Mutating a nanobody against an HMA domain-containing protein

The target is an HMA domain-containing protein from Microbacteriaceae: MDQQQRPDLGLSPRSAPIPDGASTQEVLVTGMTCGHCVASVTEELSELAEVQQVAVDLRVGGASRVTITTSAPVGDDRIRSAIEEAGYAVAGSAGA

The starting binder is a nanobody, numbered sequentially along its chain: QVQLVESGGGLVQAGGSLRLSCAASGSISRFNSMGWYRQAPGKQREVVATSYDYGGTRYADSVKGRFTISRDNDKNTVDLQMNNLKPEDTADYYCRALYIDPSYVADIYWGQGTQVTVSS

Co-folded model of the target and the binder:
């Protein structure tokens, strides 16, 4: 597939984040058990201005993988805070 | 394709009211949330109000009690009623839609924005 074309805004090409030099960051998140948990984490992460896309590989009973695409690198503390605001925890506690 | 079109911005005196409207192409019921954000000169974009597909709403503390977000699925719009406007409400206002597909990939869509100016 060429580029997966998401719905085109058509009206304001400059008001949406454009993945020009986008960064991808992964975190492992514990405590997620269902789609509602995924939605909560996604909403909190998407309130960060740099976040363009969030993908969750949900693993009930373990650590789910959350992949975050941003317009510029976002500090791990900011990502952790958003996940904790949603009620979950970054796995490994070692940070990284 | 998703198209979000804001309308209703303009100049209003302090204490006045405005109603912003965000029209969407396609059904707004497909979005997990739709909401209004604003960006004042020299500030970061901030959330104003969010309407969730399950019916809940959420407001920034600074607008609570003065602004009301509503959906009209028949008109396919998300509206923001802004009452008792203050000069600090002056900003560009943006409609946002959040779509989370069944694979848990979330996409964020923004409108072009509409300017609100509140004069003293």
């Amino acid at each position: 597939m060429d580029q997966q074309q998401r719905p085109d805004l058509g009206l304001s090409p400059r008001s949406a984040p454009i993945p020009d030099g986008a960064s991808t960051q992964e975190v492992l998140v514990t405590g997620m058990t269902c789609g509602h948990c995924v939605a909560s984490v996604t909403e909190e992460l998407s309130e960060l201005a740099e976040v363009q896309q969030v993908a969750v590989d949900l693993r009930v009973g373990g650590a789910s993988r959350v992949t975050i695409t941003t317009s510029a690198p976002v500090g791990d503390d900011r990502i952790r805070s958003a996940i904790e605001e949603a009620g979950y925890a970054v796995a490994g506690s070692a940070g990284a | 394709q998703v198209q979000l079109v804001e309308s209703g911005g303009g100049l209003v005196q302090a204490g006045g009211s405005l109603r912003l409207s965000c029209a969407a192409s396609g059904s707004i019921s497909r979005f997990n949330s739709m909401g209004w954000y604003r960006q004042a000169p020299g500030k970061q974009r901030e959330v104003v109000a969010t309407s969730y597909d399950y019916g809940g709403t959420r407001y920034a503390d600074s607008v609570k009690g003065r602004f009301t977000i509503s959906r009209d699925n028949d008109k396919n719009t998300v509206d923001l009623q802004m009452n008792n406007l203050k000069p600090e409400d002056t900003a560009d206002y943006y409609c946002r839609a959040l779509y989370i597909d069944p694979s848990y990939v979330a996409d964020i869509y923004w409108g072009q924005g509409t300017q609100v100016t509140v004069s003293s």

Every structure and binding effect described here is a computational prediction, not a measurement.

What happens when the binder's CDR3 takes R to Y at position 96, L to Y at 98 and Y to M at 99?

Prediction: The variant underperforms the starting design in silico and has no reliable pose. R96 forms a salt bridge with target E43, and L98 rests against the same glutamate, while Y99 only grazes the target. Losing the charge pair while adding two bulky rings may be the cost.

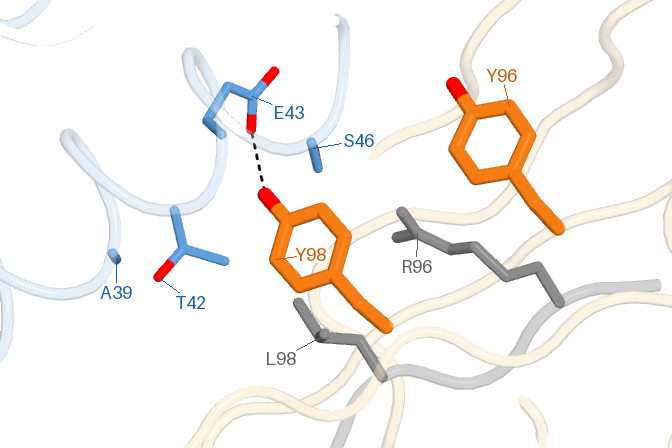
Binder L to Y at 98 and R to Y at 96 beside target T42 and E43, with old side chains gray, new ones orange and target residues blue. Only one of the repeated predictions is pictured each time, with dashes for its possible hydrogen bonds; the description keeps to bonds found in a majority of the models.

How do D to Y at position 107 and Y to V at 109, both in CDR3, fare?

Prediction: Computed affinity is about level with the running best. Binder D107 gives up a salt bridge to target R6 and a hydrogen bond to Q53; in a shifted pose, the tyrosine lies against L11 and S12, perhaps compensating. Neither residue at 109 makes steady contact.

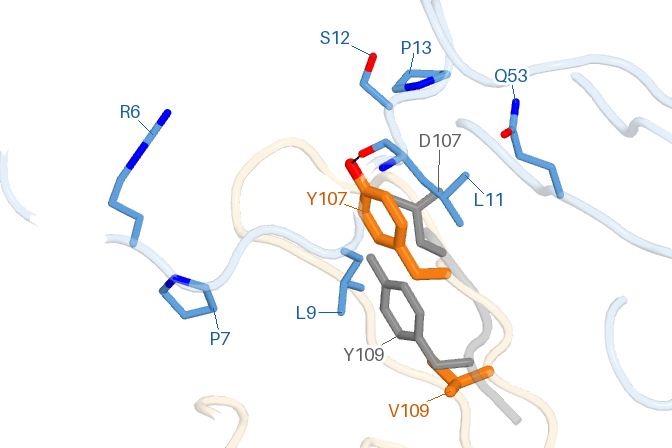
Binder D to Y at 107 and Y to V at 109, with target R6, L11, S12 and Q53.

What about Y to I at position 104 and I to V at 108, also in CDR3?

Prediction: Predicted affinity is lower, and the pose is uncertain. Binder Y104 covers target G35, V38, V56 and L58, and I108 sits against S46 and Q52. Both replacements are smaller and may leave these surfaces poorly filled.

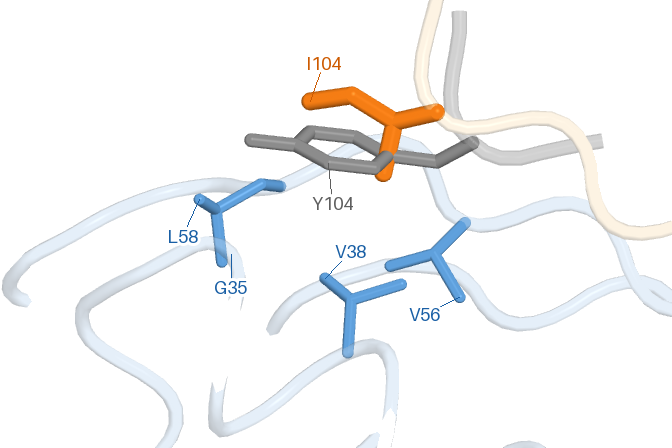
Binder Y to I at 104 near target G35, V38, V56 and L58.

What comes of Y to F at position 99 and V to D at 105 in CDR3?

Prediction: This pair underperforms in silico, without a dependable pose. Binder Y99 hardly reaches target R6, whereas V105 leans on Q53 in the target's strand. A charged aspartate may be costly to shield from water there.

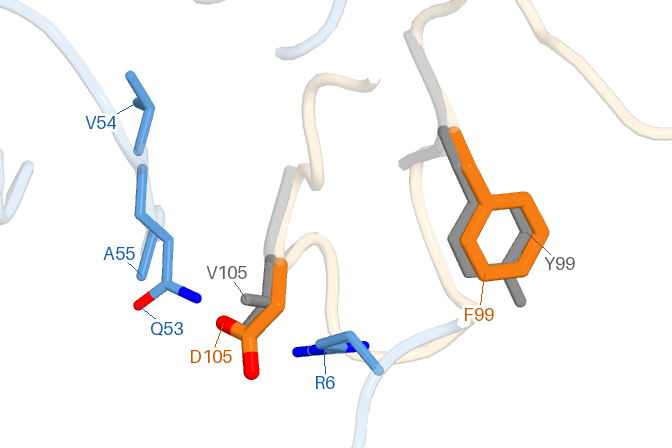
Binder V to D at 105 and Y to F at 99, laid onto the earlier pose, with target R6, Q53 and A55.

How does CDR3 respond to P to A at position 102 and D to E at 107?

Prediction: Little changes in silico. Binder position 102 makes no lasting contact either way. The pose moves, E107 merely brushes target S12, P13 and V54, and binder V105 leaves Q53. The aspartate's salt bridge to target R6 again looks dispensable.

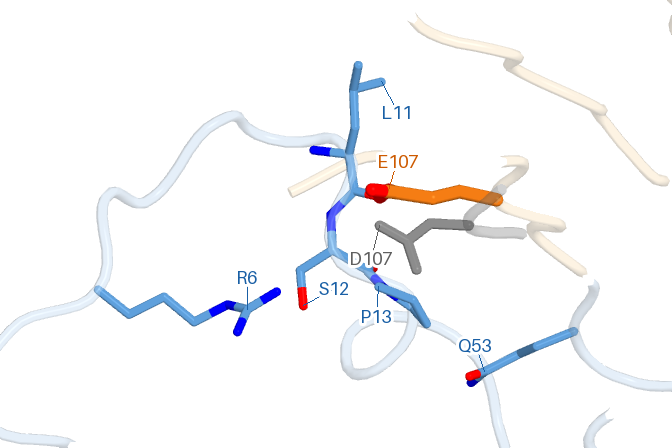
Binder D to E at 107 with target R6, S12, P13 and Q53.

And S to D at position 33 in CDR1, with Y to P at 109 in CDR3?

Prediction: Modelled affinity is lower, and no trustworthy pose emerges. Binder S33 hydrogen-bonds to target E43, which an aspartate would be expected to repel. Y109 has no steady contact, but proline could distort the loop's base.

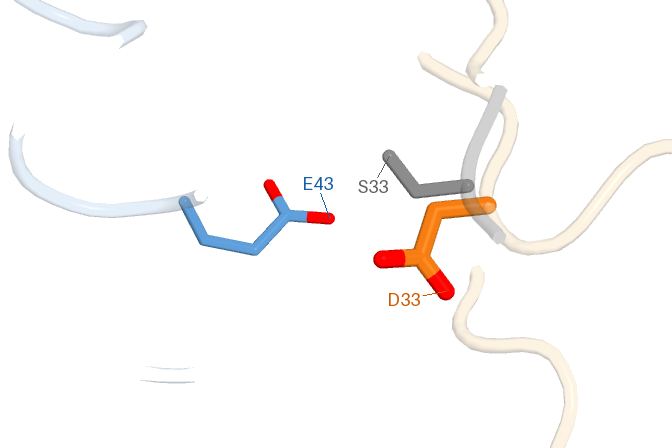
Binder S to D at 33, laid onto the earlier pose, beside target E43.

What follows from Y to D at position 52 in CDR2, with Y to L at 104 and D to N at 107 in CDR3?

Prediction: The trio outperforms in silico and becomes the running best. Binder L104 keeps the backbone hydrogen bond to target V56 and nestles against V38 and L58, nonpolar partners that suit leucine. N107 retains the hydrogen bond to target Q53 without the R6 salt bridge, and D52 loses the tyrosine's contact with E43. The pose shifts, bringing binder I108 onto target T42 and V51. No single mutation can take the credit.

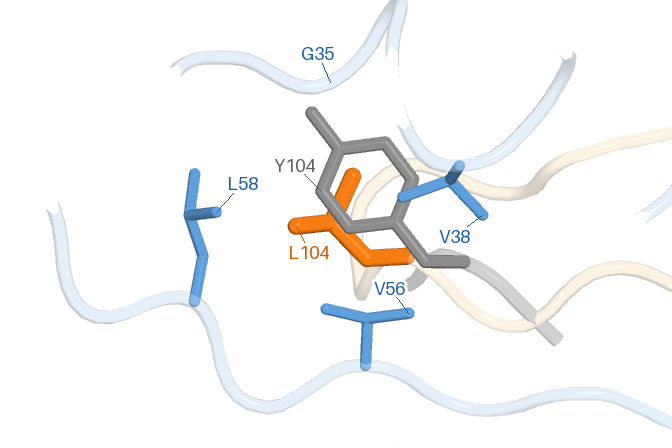
Binder Y to L at 104 with target G35, V38, V56 and L58.

What do I to V at position 100 and Y to H at 109 do in CDR3?

Prediction: They roughly match the running best in silico and are not kept. Binder V100 covers target V38 and A39 as isoleucine does, so this helix patch seems to accept either. Position 109 loses only a faint touch on target S15.

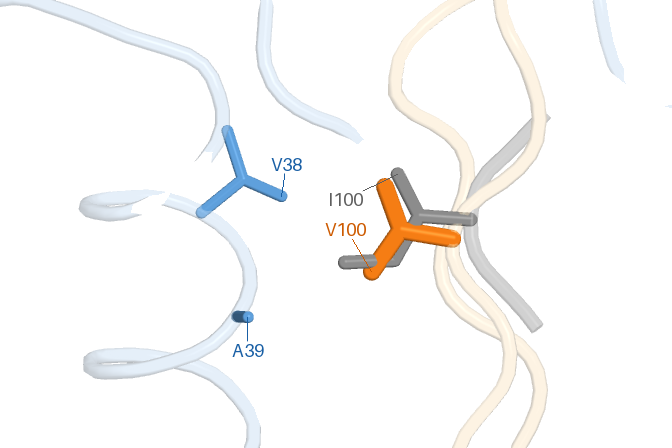
Binder I to V at 100 against target V38 and A39.

What if CDR3 takes R to I at position 96 and I to L at 100?

Prediction: Predicted affinity is lower. Binder R96 hydrogen-bonds to target S46 in the running best, which an isoleucine side chain cannot do. L100 trades target A39 for G35, and binder L104 loses V38. Either the missing polar bond or the rearranged packing could be responsible.

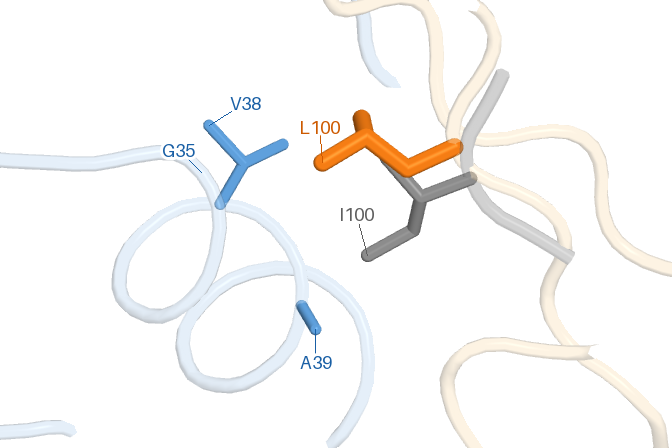
Binder I to L at 100 with target G35, V38 and A39.

How do L to G at position 104 and V to L at 105 in CDR3 compare?

Prediction: They underperform badly in silico, leaving the pose unresolved. Glycine removes the side chain that meets target V38 and L58 and may loosen the backbone bonded to V56. Leucine also adds bulk where binder V105 meets target Q53 and A55.

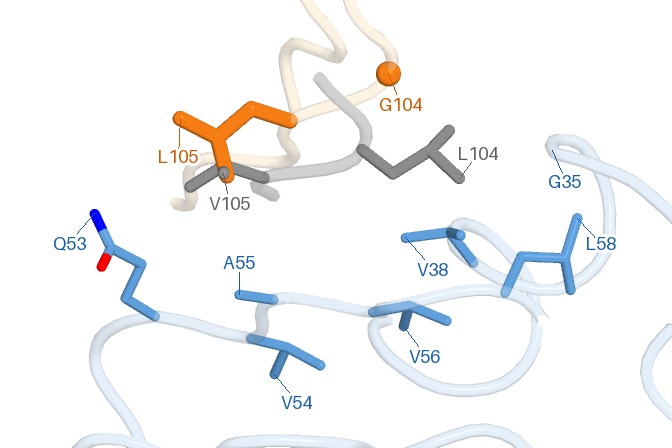
Binder L to G at 104 and V to L at 105, laid onto the earlier pose, with target V38, Q53, A55 and L58.

What is the effect of R to Y at position 58 in CDR2 and I to K at 108 in CDR3?

Prediction: Computed affinity is much lower, with no reliable pose. Tyrosine cannot reproduce binder R58's salt bridges to target E44 and E47. Lysine puts a charge where binder I108 fits against target T42, V51 and Q52, an uncharged site likely to resist it.

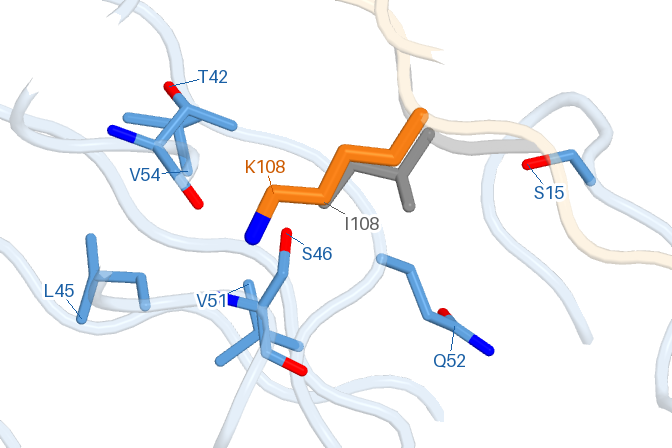
Binder I to K at 108, laid onto the earlier pose, near target T42, V51 and Q52.

What about S to R at position 33 in CDR1 and L to Q at 104 in CDR3?

Prediction: This step underperforms by a wide margin in silico, and its pose is doubtful. Arginine complements target E43 in charge but may be too large to replace the hydrogen-bonding serine. Glutamine brings a polar amide to the nonpolar target pair V38 and L58.

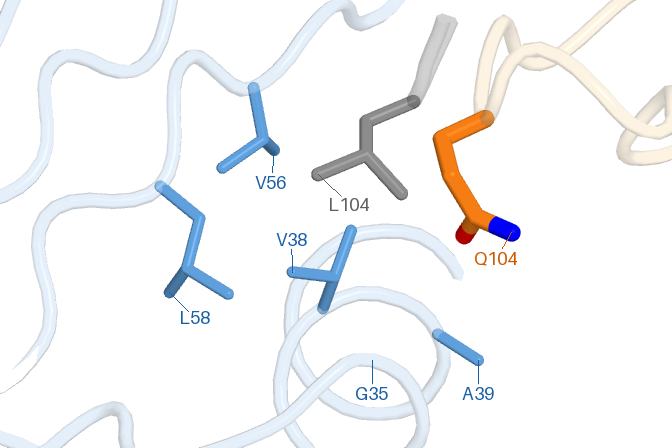
Binder L to Q at 104 near target V38, V56 and L58.

Where do L to I at position 98 and Y to F at 99 in CDR3 lead?

Prediction: Predicted affinity is higher, and both mutations join the running best. Binder L98 touches target T42, while I98 reaches both T42 and E43, and binder I108 gains a backbone hydrogen bond to target Q52. Isoleucine may fit the helix more closely, though F99, which makes no steady contact, could help shape the loop.

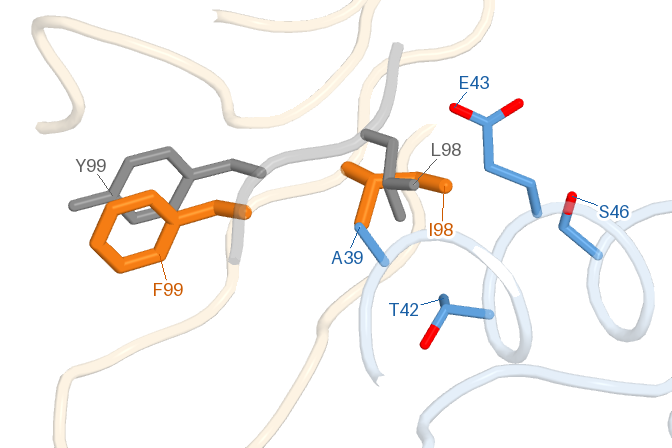
Binder L to I at 98 and Y to F at 99, with target T42 and E43.

What happens with S to N at position 33 in CDR1, Y to Q at 54 in CDR2 and I to S at 98 in CDR3?

Prediction: The variant falls far below the running best in silico. All three positions lose their hold on the target helix: 33 on E43, 54 on H36, and 98 on T42 and E43. In the altered pose, binder R96 gains packing on target S46 but loses its salt bridge to E43, and binder Y37 leaves E47.

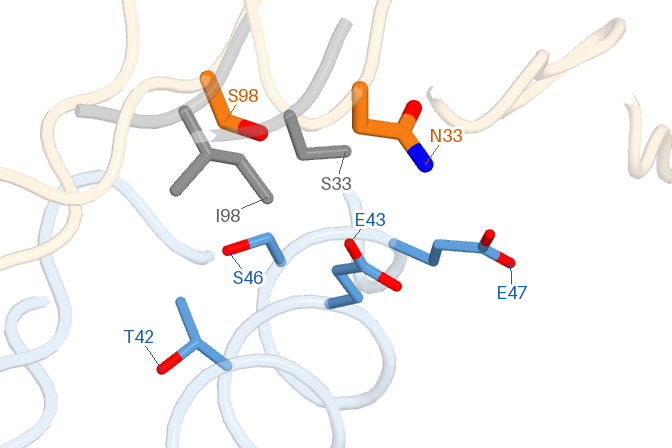
Binder I to S at 98 and S to N at 33, with target T42 and E43.

How do S to W at position 103 and A to L at 106 fare in CDR3?

Prediction: Modelled affinity is sharply lower, and the pose cannot be trusted. Binder A106 tucks against target T42 and V54 and shares a backbone hydrogen bond with V54, so leucine may pry the strands apart. S103 only skims target V56, and tryptophan adds further bulk.

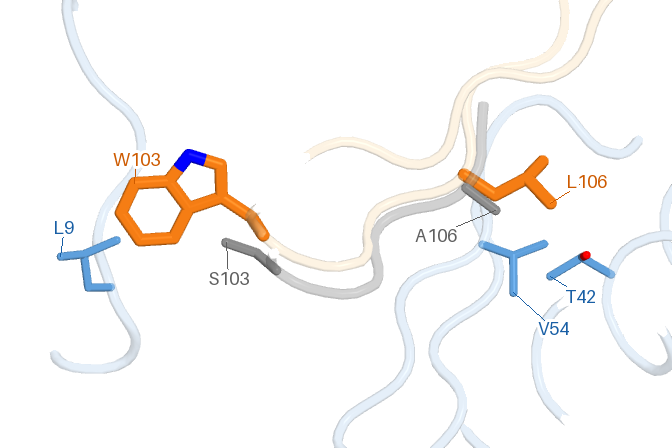
Binder A to L at 106 and S to W at 103, with target T42 and V54.

What comes of R to H at position 96 and S to E at 103 in CDR3?

Prediction: This pair outperforms in silico and is carried forward. Binder H96 gives up the salt bridge to target E43 but keeps the hydrogen bond to S46 and also presses against it. E103, like serine, just grazes target V56. As the pose shifts, framework Y37 hydrogen-bonds to the backbone of target E43 and meets S46, and the backbone of binder V47 bonds to target E47. These gains may outweigh binder I108's lost contacts with target S46, V51 and Q52.

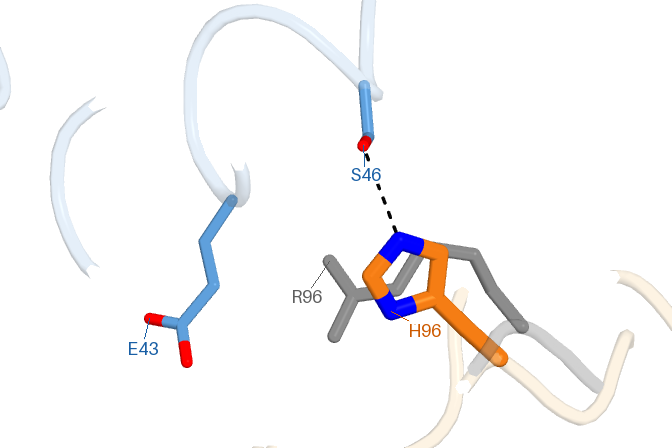
Binder R to H at 96 beside target E43 and S46.

What about R to T at position 58 in CDR2, with L to V at 104 and V to F at 105 in CDR3?

Prediction: Much lower affinity is predicted. Binder position 58 loses its salt bridge, by now to target E43, and V104 loses both the V38 and L58 packing and the backbone bond to V56. The pose moves, and binder T50 no longer hydrogen-bonds to target E43. F105 exchanges target Q53 for R14 and A55, apparently too little in return.

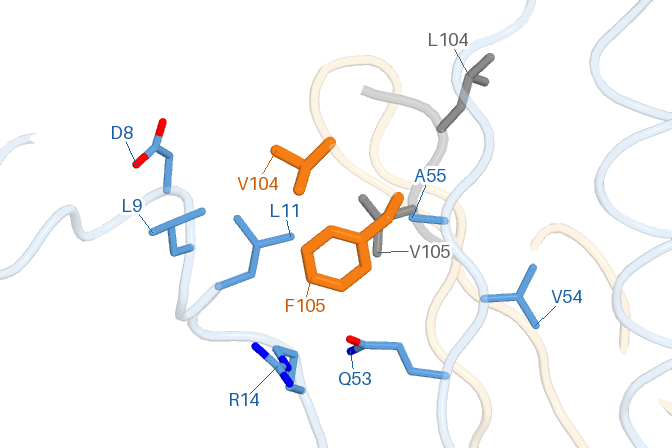
Binder L to V at 104 and V to F at 105, with the old binder laid onto the new pose, near target R14, Q53 and A55.

What if CDR3 takes L to I at position 104 and I to L at 108?

Prediction: The swap underperforms in silico. In a shifted pose, binder I104 keeps the backbone bond and touches target V38 and V56, but misses L58. L108 adds target V51 and Q52 to T42. Losing L58 may matter, though the contacts do not clearly explain the drop.

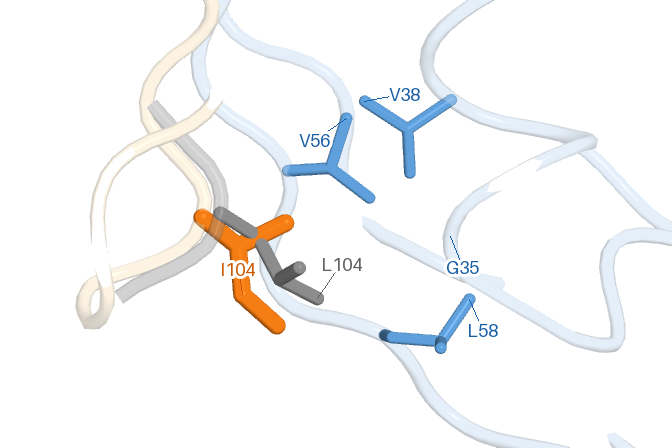
Binder L to I at 104 with target V38, V56 and L58.

How do S to A at position 33 in CDR1 and I to V at 108 in CDR3 compare?

Prediction: Computed affinity is lower. Alanine lacks the hydroxyl that bonds to target E43, and binder T50 loses its own bond to E43 as the pose shifts. V108 leaves target T42 for packing and a backbone bond at Q52. New contacts with target A49 and A55 do not seem to compensate.

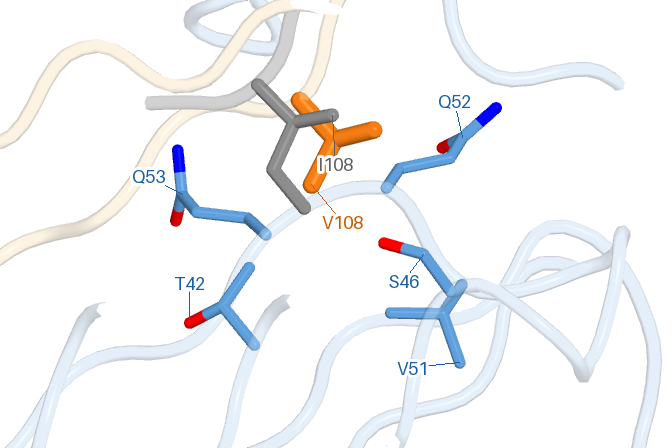
Binder I to V at 108 with target T42 and Q52.

Which design comes out best overall?

Prediction: The running best far outperforms the start in silico, with a confidently modelled interface. It carries Y to D at 52, R to H at 96, L to I at 98, Y to F at 99, S to E at 103, Y to L at 104 and D to N at 107.

Its sequence is: QVQLVESGGGLVQAGGSLRLSCAASGSISRFNSMGWYRQAPGKQREVVATSDDYGGTRYADSVKGRFTISRDNDKNTVDLQMNNLKPEDTADYYCHAIFIDPELVANIYWGQGTQVTVSS

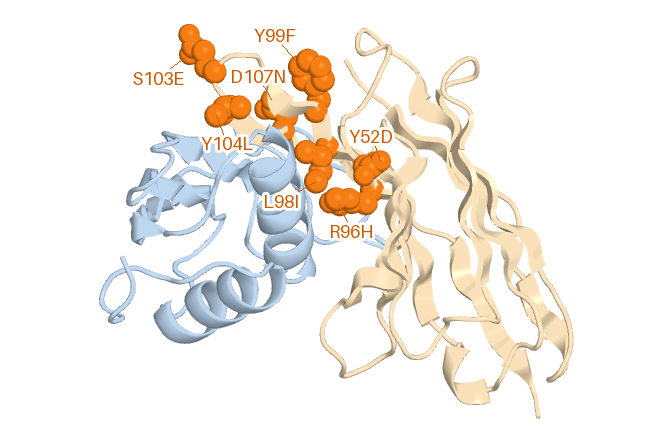
The final complex, with the target pale blue, the binder pale orange and side chains that differ from the start as orange spheres.

What does this target want from a binder?

Prediction: Along the target helix, the predictions favor polar partners for E43: small hydroxyl side chains at binder positions 33 and 50, and arginine at 58. Binder H96 and framework Y37 suit target S46, and binder Y54 covers H36. Branched nonpolar residues fill the rest, with isoleucine at 98 and 108 against target T42, and isoleucine or valine at 100 against V38 and A39.

Along the target strand, the predictions favor backbone hydrogen bonds from binder 104 and 106 to target V56 and V54. Leucine at 104 reaches target V38 and L58, alanine at 106 fits the tight space, and valine at 105 and asparagine at 107 meet Q53. Positions 102 and 107 look comparatively tolerant.

Because every step combines mutations, these preferences remain inferences. The predictions argue against replacing binder S33 or R58, putting a small, polar or beta-branched residue at 104, enlarging 105 or 106, and placing a charge at 105 or 108.